The target was a reactive intermediate/imine deaminase from Vibrionaceae: MKVDVVFADSAPKAVGCYCHMAVIGNTGYISGQLPLDPISMKIEGETAKEQAIQSLNNLQAILNENGLSKESVAKTVIYLKYISDFSEVNEIYSSFFGSHTPARSCFSVQALPMNALVEIEAIVAI

The starting binder was a nanobody of 118 residues: QWQLVESGGGLVQAGGSLRLSCTASGFTVSKHLMGWYRQTAGNEREWVAFIFSSGGTSYADSVKGRFTISRDNAKNTVYLQMNSLKPEDTAVYYCAALDFDSDDLWHWGQGTPVTVSS

Modelled complex:
């Protein structure tokens, strides 16, 4: 079974050796979305909740360009610099998904690229 | 069509209070993240406060303890109660609604100016 790679024009440019989504069969693996503004390529927002808004907006851009919706998301992983930010990030996350409840992991990490406070990745059904 | 209309801005002396209102049409405020931002000339908009759909609230450090965001769901209106105002609170205040389905992400009101005199 062949792996197809996908790039999205409306999401922050994929820099380096990765794509926005890799597809095998009926499953898409979306790269972790840093809270980058897709035009400036800088971290958007000073707080984790502001950054979560941008990360989820970047995820939405990838979904939309591939004819998918937030209801296509089967699993998410939320990476946090500080676990104490979970409650407010979760408010943003819940606003994004509404009644849809993907499987989820959330945990803190020592560091994220570009000193980000949050990164969000998703696995989707095609 | 989502619309936001702010009111309640004006001139006030330092130490005074104002209450800003933001009446929404085209959507239900209690189902979305609502917030207030402010902007001084030549600068980007600065986040002030959020009220989440859950009813939880969050504030910028510069306004904690002085400002309170609230909503009246029956009137589809969000408020910003601003107490102990300082000259550095002088700005145009914008109501904002988060909409992940919008190309612009945020819906903005036209803004209501607040001037705090010393």
């Amino acid at each position: 079974m062949k792996v197809d790679v996908v790039f999205a024009d409306s999401a922050p440019k994929a820099v380096g050796c990765y794509c926005h989504m890799a597809v095998i069969g009926n499953t898409g693996y979306i790269s972790g979305q840093l809270p980058l503004d897709p035009i400036s390529m800088k971290i958007e927002g000073e707080t984790a909740k502001e950054q979560a808004i941008q990360s989820l907006n970047n995820l939405q851009a990838i979904l939309n360009e591939n004819g998918l919706s937030k209801e296509s998301v089967a699993k998410t992983v939320i990476y946090l610099k500080y676990i104490s930010d979970f409650s407010e990030v979760n408010e943003i996350y819940s606003s994004f998904f509404g009644s849809h409840t993907p499987a989820r992991s959330c945990f803190s990490v020592q560091a994220l690229p570009m000193n980000a406070l949050v990164e969000i990745e998703a696995i989707v059904a095609i | 069509q989502w619309q936001l209309v702010e009111s309640g801005g004006g001139l006030v002396q330092a130490g005074g209070s104002l209450r800003l209102s933001c009446t929404a049409s085209g959507f239900t405020v209690s189902k979305h993240l609502m917030g207030w931002y402010r902007q001084t000339a030549g600068n980007e908009r600065e986040w002030v406060a959020f009220i989440f759909s859950s009813g939880g609230t969050s504030y910028a450090d510069s306004v904690k303890g002085r400002f309170t965001i609230s909503r009246d769901n029956a009137k589809n209106t969000v408020y910003l109660q601003m107490n102990s105002l300082k000259p550095e609170d002088t700005a145009v205040y914008y109501c904002a609604a988060l909409d992940f389905d919008s190309d612009d992400l945020w819906h903005w009101g036209q803004g209501t100016p607040v001037t705090v005199s010393s």

The site lay mainly on target helices, where hydrophobic Ile53, Leu56, Ile92 and Phe96 were accompanied by charged Lys49, Lys70, Glu88 and Glu91. The nanobody's CDR3 loop covered much of the hydrophobic patch, while CDR2 reached target Lys49, Glu88 and Glu91. All structures and binding effects described here were computed, and none was measured.

Numbering is sequential along each chain and follows no antibody scheme. Residues belong to the binder unless marked as the target's. Each mutant was built from, and compared with, the best design so far, called the reference.

## Mutant 1: positions 58, 98 and 100

Aspartate in place of Ser58, valine in place of Leu98 and tryptophan in place of Phe100 were predicted to weaken binding greatly. Ser58 had hydrogen-bonded to target Lys49 and Glu88, while Leu98 and Phe100 had both rested against target Ile53. The mutant could not be placed reliably on the target, so its contacts were unknown, and no single swap could be blamed.

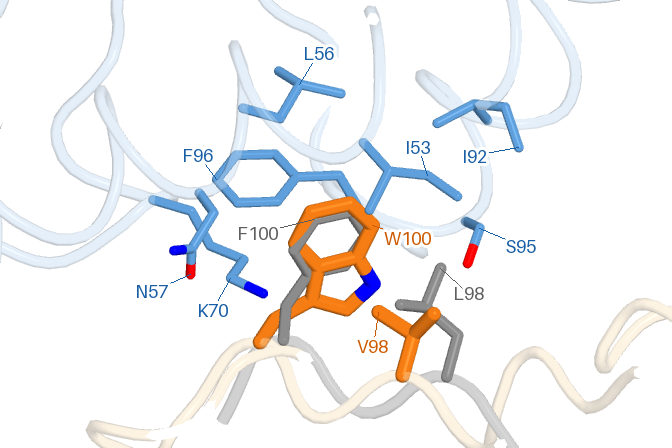
Tryptophan in place of Phe100 and valine in place of Leu98 near target Ile53, Leu56 and Phe96, with old side chains gray, new ones orange and target residues blue. Here and below, any dashes link polar atoms that lie close in one sampled model; the text counts only contacts that most of the models share.

## Mutant 2: position 50

Arginine in place of Phe50 gave a large predicted loss. The phenyl ring had lain against target Lys49 and Ile53, and no dependable binding geometry emerged without it. Arginine probably suited neither neighbor, bringing positive charge to a lysine and a polar group to an isoleucine.

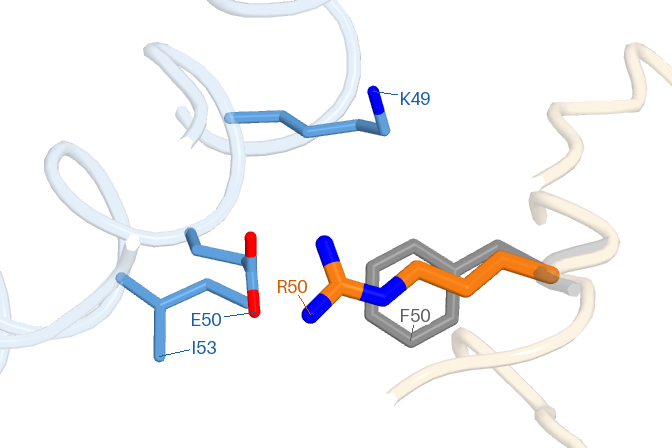
Arginine in place of Phe50, overlaid on the reference pose beside target Lys49, Glu50 and Ile53.

## Mutant 3: positions 33 and 50

With tryptophan in place of both Leu33 and Phe50, the mutant underperformed badly in silico. Leu33 had only grazed target Ile92, whereas Phe50 had been seated against target Lys49 and Ile53. Two bulky rings may have crowded the interface, but the new arrangement was too uncertain to confirm this.

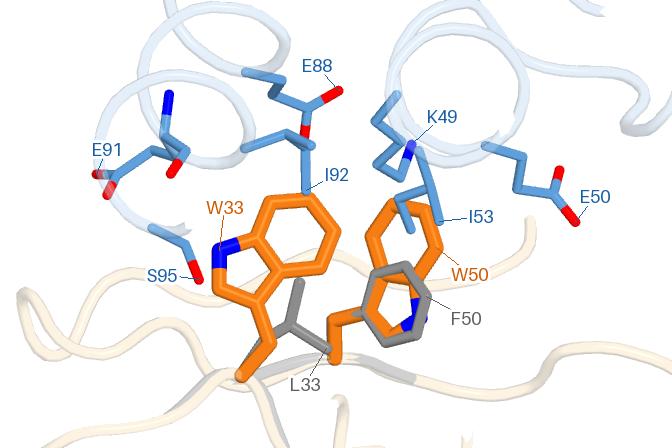
Tryptophan in place of Leu33 and Phe50, overlaid on the reference pose near target Lys49, Ile53 and Ile92.

## Mutant 4: positions 52 and 100

Asparagine in place of Phe52 and leucine in place of Phe100 were predicted to destabilize the complex severely. Phe52 had covered target Glu91 and Ile92, and Phe100 had met target Ile53, Leu56, Asn57 and Phe96. No trustworthy pose remained. Removing two aromatic rings plausibly sacrificed buried surface, although their separate contributions were unknown.

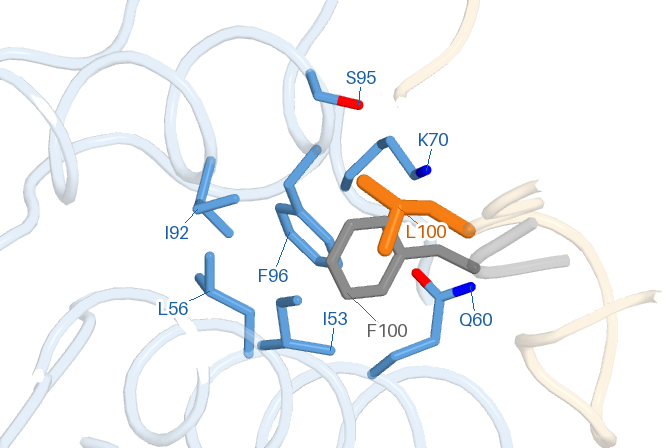
Leucine in place of Phe100, overlaid on the reference pose among target Ile53, Leu56, Ile92 and Phe96.

## Mutant 5: position 50

Glutamine in place of Phe50 brought a large predicted loss. The model offered no reliable replacement for the ring's contacts with target Lys49 and Ile53. Since neutral glutamine fared poorly just as arginine had, the missing hydrophobic ring seemed a better common explanation than charge.

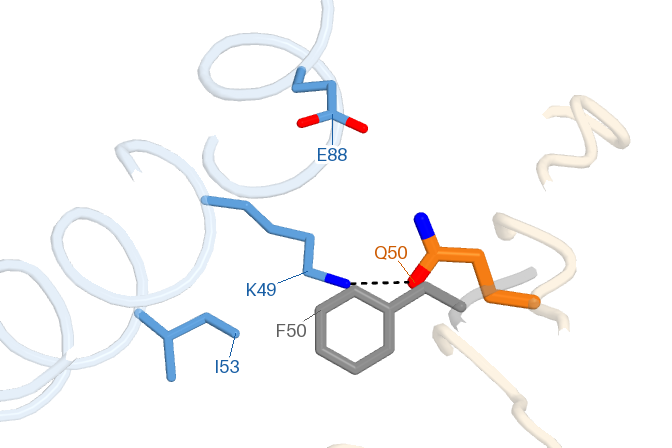
Glutamine in place of Phe50, with target Lys49, Ile53 and Glu88.

## Mutant 6: position 58

Glutamate in place of Ser58 was predicted to weaken binding sharply. Serine's small hydroxyl, able both to donate and to accept hydrogen bonds, had suited the oppositely charged target Lys49 and Glu88. A longer, acidic side chain may have crowded this spot and repelled target Glu88, though the mutant's position on the target was unresolved.

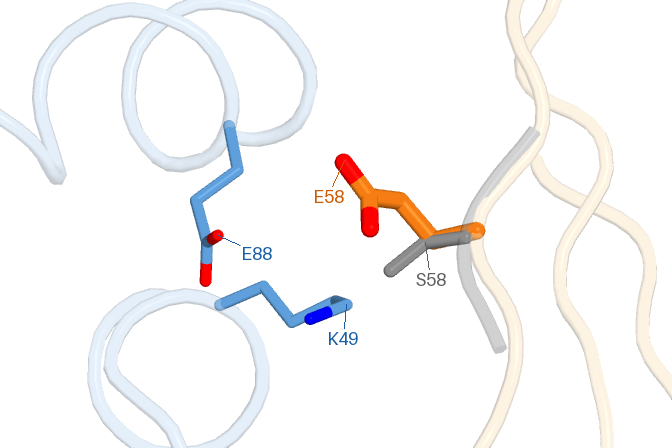
Glutamate in place of Ser58, beside target Lys49 and Glu88.

## Mutant 7: position 32

Tyrosine in place of His32 produced a predicted gain. Neither side chain at this CDR1 position touched the target consistently, so the contacts did not explain the result. Tyr32 was carried forward in the new reference.

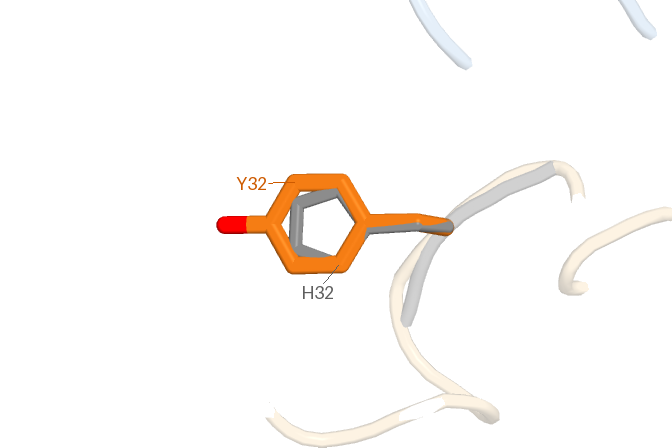
Tyrosine in place of His32, with no target residue near enough to be drawn.

## Mutant 8: position 58

The mutant with tyrosine in place of Ser58 underperformed by a wide margin in silico. Serine's hydrogen bonds to target Lys49 and Glu88 gave way to a complex too uncertain to interpret. Tyrosine also has a hydroxyl, but presumably held it too far from the backbone to do the same job.

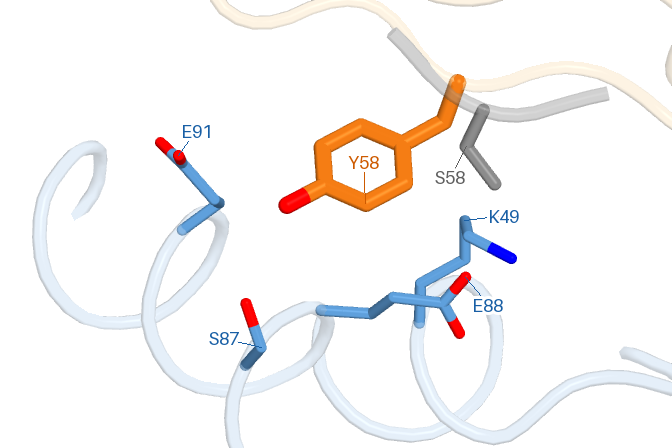
Tyrosine in place of Ser58, near target Lys49, Ser87, Glu88 and Glu91.

## Mutant 9: positions 53 and 100

Asparagine in place of Ser53 and tryptophan in place of Phe100 were predicted to strengthen binding. Trp100 kept phenylalanine's contacts with target Ile53, Leu56, Asn57, Ser95 and Phe96, reached target Ile92 as well, and hydrogen-bonded to the side chain and backbone of target Ser95. Its own backbone bonded to target Gln60. Asn53 brushed target Ser95, where serine had made no lasting contact, while Asp101 lost its salt bridge to target Lys70.

The indole's larger surface and NH donor plausibly suited a hydrophobic patch with a polar rim, but neither swap was tested alone. Both entered the reference.

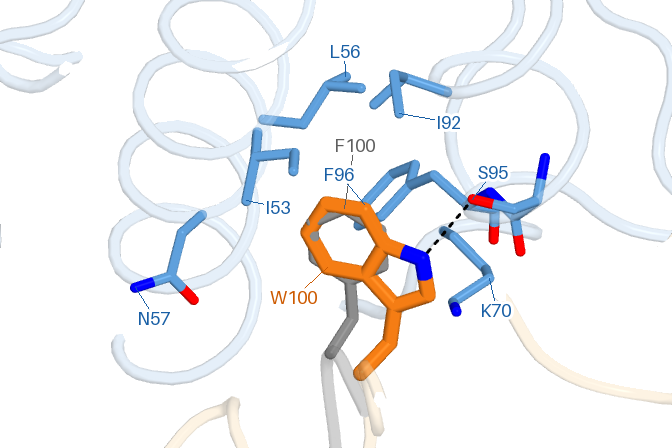
Tryptophan in place of Phe100, among target Ile53, Leu56, Ile92, Ser95 and Phe96.

## Mutant 10: positions 56 and 104

Serine in place of Gly56 and asparagine in place of Asp104 left predicted binding about the same. Ser56 added only a glancing contact with target Glu91, and position 104 had no steady target partner before or after. The reference was retained.

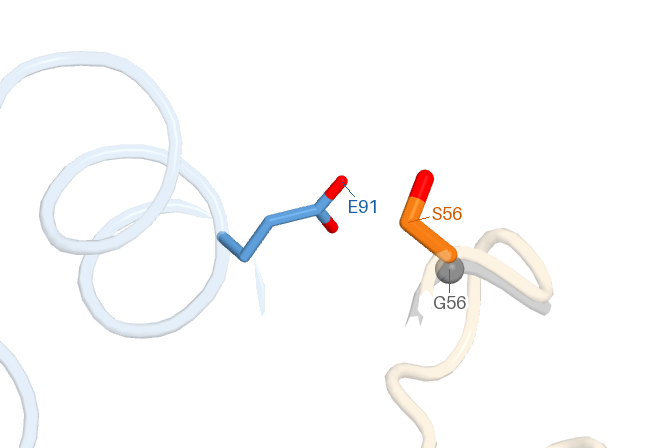
Serine in place of Gly56, near target Glu91.

## Mutant 11: positions 33, 103 and 104

Isoleucine in place of Leu33, proline in place of Asp103 and asparagine in place of Asp104 were predicted to stabilize the complex. Where leucine had scarcely reached target Ile92, isoleucine, which branches nearer the backbone, settled against target Ile92 and Ser95. Positions 103 and 104 still lacked persistent target contacts, although proline might have stiffened CDR3. Closer packing was thus only one possible cause. All three swaps were carried forward.

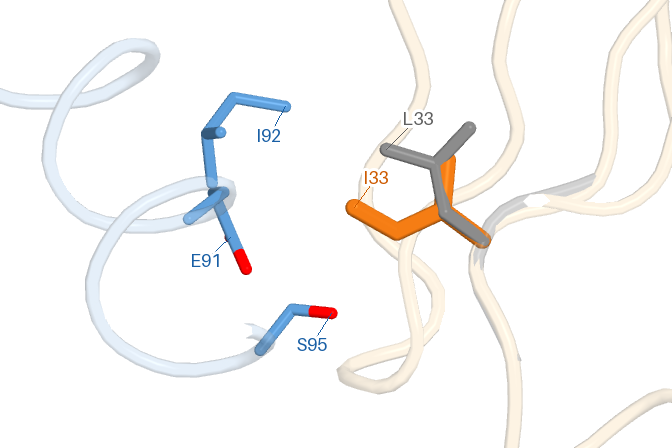
Isoleucine in place of Leu33, beside target Glu91, Ile92 and Ser95.

## Mutant 12: positions 53, 58 and 100

Proline in place of Asn53, aspartate in place of Ser58 and phenylalanine in place of Trp100 led to a large predicted loss. Asp58 traded serine's hydrogen bonds for a salt bridge with target Lys49, but put its negative charge close to target Glu88. Pro53 lost the light touch on target Ser95, and Phe100 lacked tryptophan's contacts with target Gln60, Ile92 and Ser95. Repulsion and lost contacts may together have outweighed both the new salt bridge and a restored one between Asp101 and target Lys70.

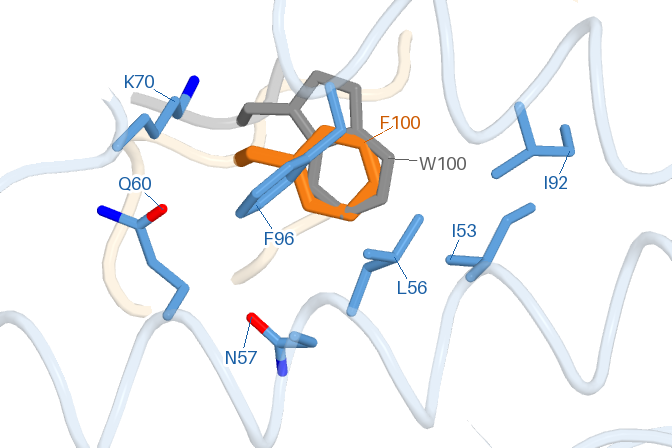
Phenylalanine in place of Trp100, with target Ile53, Leu56, Asn57 and Phe96.

## Mutant 13: positions 33, 52 and 101

Carrying threonine in place of Ile33, glycine in place of Phe52 and serine in place of Asp101, this mutant greatly underperformed in silico. Thr33 no longer met target Ile92 and only skimmed target Ser95. Gly52 offered target Glu91 a backbone hydrogen bond instead of a ring, and Ser101 lost a faint contact with target Lys70.

The effects spread, as Ser58 lost its hydrogen bonds to target Lys49 and Glu88. New contacts, including Phe50 against target Ile92, apparently could not compensate for the smaller side chains.

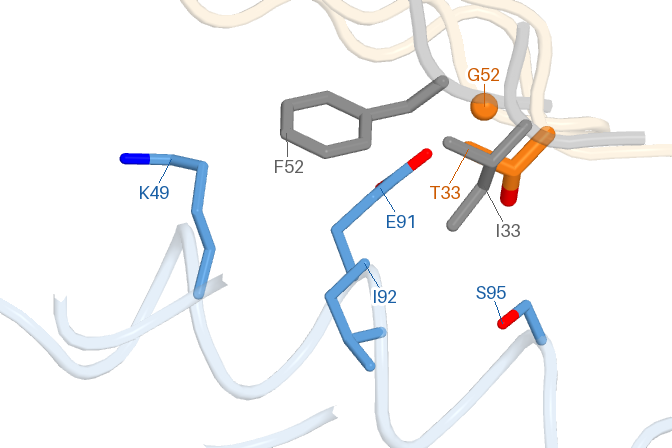
Threonine in place of Ile33 and glycine in place of Phe52, near target Glu91, Ile92 and Ser95.

## Mutant 14: position 58

Tyrosine in place of Ser58, now in the updated reference, was predicted to destabilize the complex strongly. The ring lay against target Lys49, Glu88 and Glu91 and hydrogen-bonded to the last of these, but serine's bonds to the other two were gone. Broader contact seemed a poor substitute for those particular bonds.

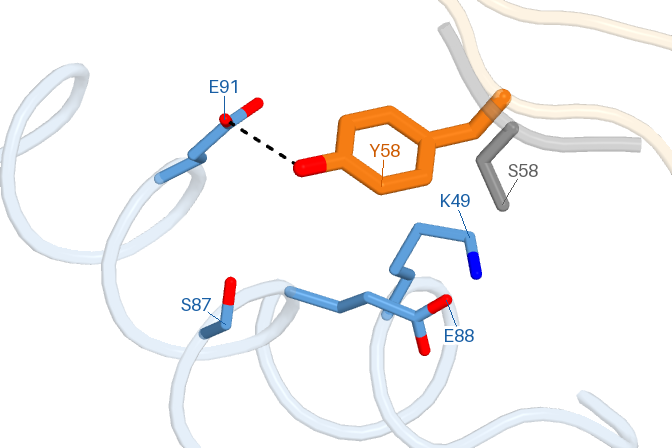
Tyrosine in place of Ser58, with target Lys49, Glu88 and Glu91.

## Mutant 15: position 58

Glycine in place of Ser58 was predicted to weaken binding. The hydrogen bonds to target Lys49 and Glu88 disappeared, leaving marginal contact with the latter. Because glycine added neither bulk nor charge, this suggested that serine's hydroxyl was useful in itself.

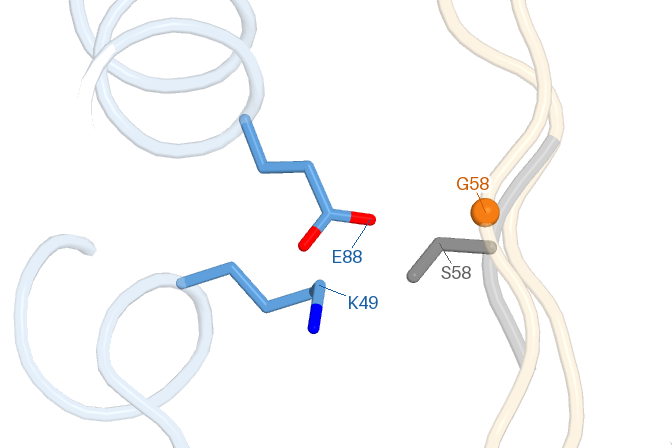
Glycine in place of Ser58, beside target Lys49 and Glu88.

## Mutant 16: positions 32, 56 and 100

Histidine in place of Tyr32, serine in place of Gly56 and phenylalanine in place of Trp100 resulted in a predicted loss. Position 100 gave up target Asn57, Ile92 and Ser95, while Ser56 grazed target Glu91 and Leu105 gained contact with target Ile53. Position 32 still had no steady target partner, but this swap undid an earlier predicted gain, so the loss could not be assigned to position 100 alone.

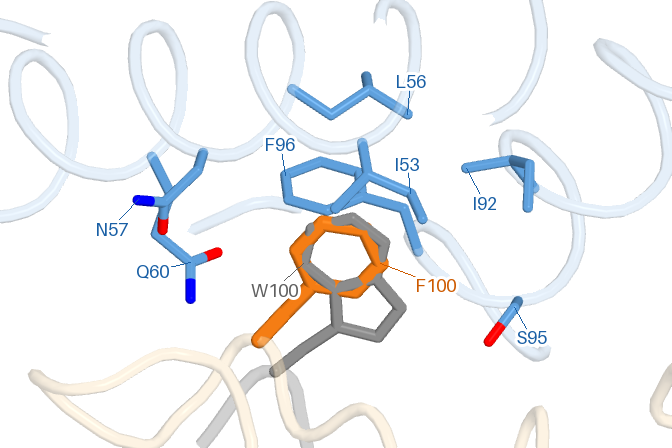
Phenylalanine in place of Trp100, near target Ile53, Asn57, Ile92, Ser95 and Phe96.

## Mutant 17: position 54

With aspartate in place of Ser54, the nanobody underperformed in silico. Serine had hydrogen-bonded to target Glu91, whereas aspartate set one carboxylate beside another. An attraction had probably become a repulsion.

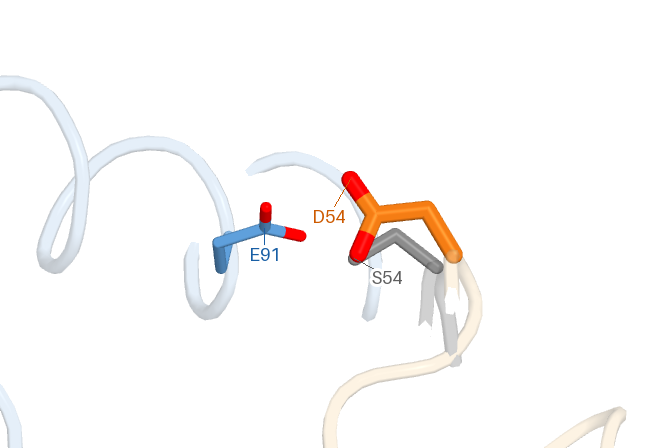
Aspartate in place of Ser54, beside target Glu91.

## Mutant 18: positions 53 and 100

Threonine in place of Asn53 and phenylalanine in place of Trp100 made no appreciable difference to predicted binding. Both positions lost touch with target Ser95, and Phe100 also missed target Asn57 and Ile92. Possibly in compensation, Asp101 regained its salt bridge with target Lys70 and Leu105 met target Ile53. Tryptophan therefore appeared dispensable in this setting. The reference stayed unchanged.

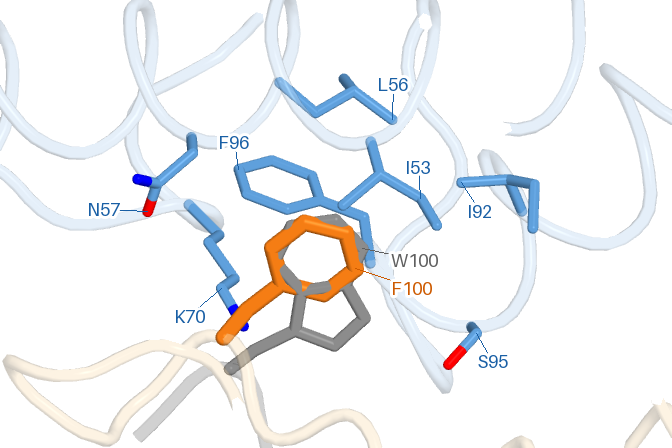
Phenylalanine in place of Trp100, with target Ile53, Leu56, Lys70, Ser95 and Phe96.

## The resulting design and the target's preferences

The best design overall was mutant 11: QWQLVESGGGLVQAGGSLRLSCTASGFTVSKYIMGWYRQTAGNEREWVAFIFNSGGTSYADSVKGRFTISRDNAKNTVYLQMNSLKPEDTAVYYCAALDWDSPNLWHWGQGTPVTVSS

It carried Tyr32, Ile33, Asn53, Trp100, Pro103 and Asn104, far outperformed the starting nanobody in silico, and had a confidently modelled interface.

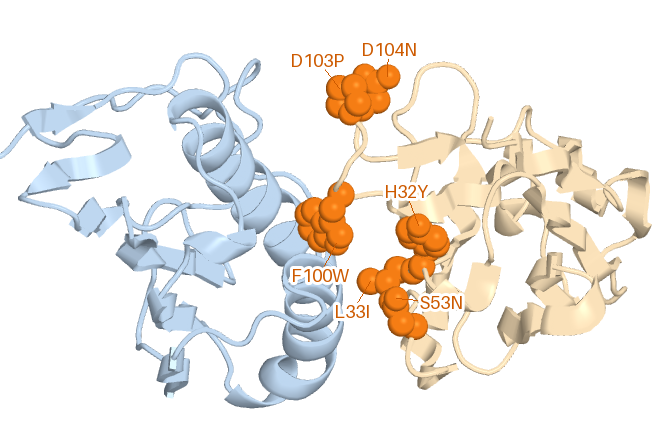
The whole final complex, with the target pale blue, the binder pale orange and side chains that differ from the start as orange spheres.

The predictions favored an aromatic residue at position 100 over target Ile53, Leu56 and Phe96. Tryptophan extended to target Ile92 and Ser95, although phenylalanine paired with Thr53 did about as well. Around it, the best design placed Leu98 and Trp106 against target Ile53, Leu105 against target Asn57, and Ile33 against target Ile92 and Ser95. Further rings completed the packing: Phe50 on target Lys49 and Ile53, Phe52 on target Glu91, and framework Trp47 on target Thr47, Lys49 and Glu50. Tyr32 was also favored, for reasons the contacts did not reveal.

At the charged edge, the predictions favored small hydroxyl side chains, with Ser54 bonding to target Glu91 and Ser58 to target Lys49 and Glu88. They argued against acidic residues at either position, against enlarging or removing the side chain at 58, and against polar replacements for Phe50. Both mutants that removed Phe52 also fared badly, though other swaps accompanied that change.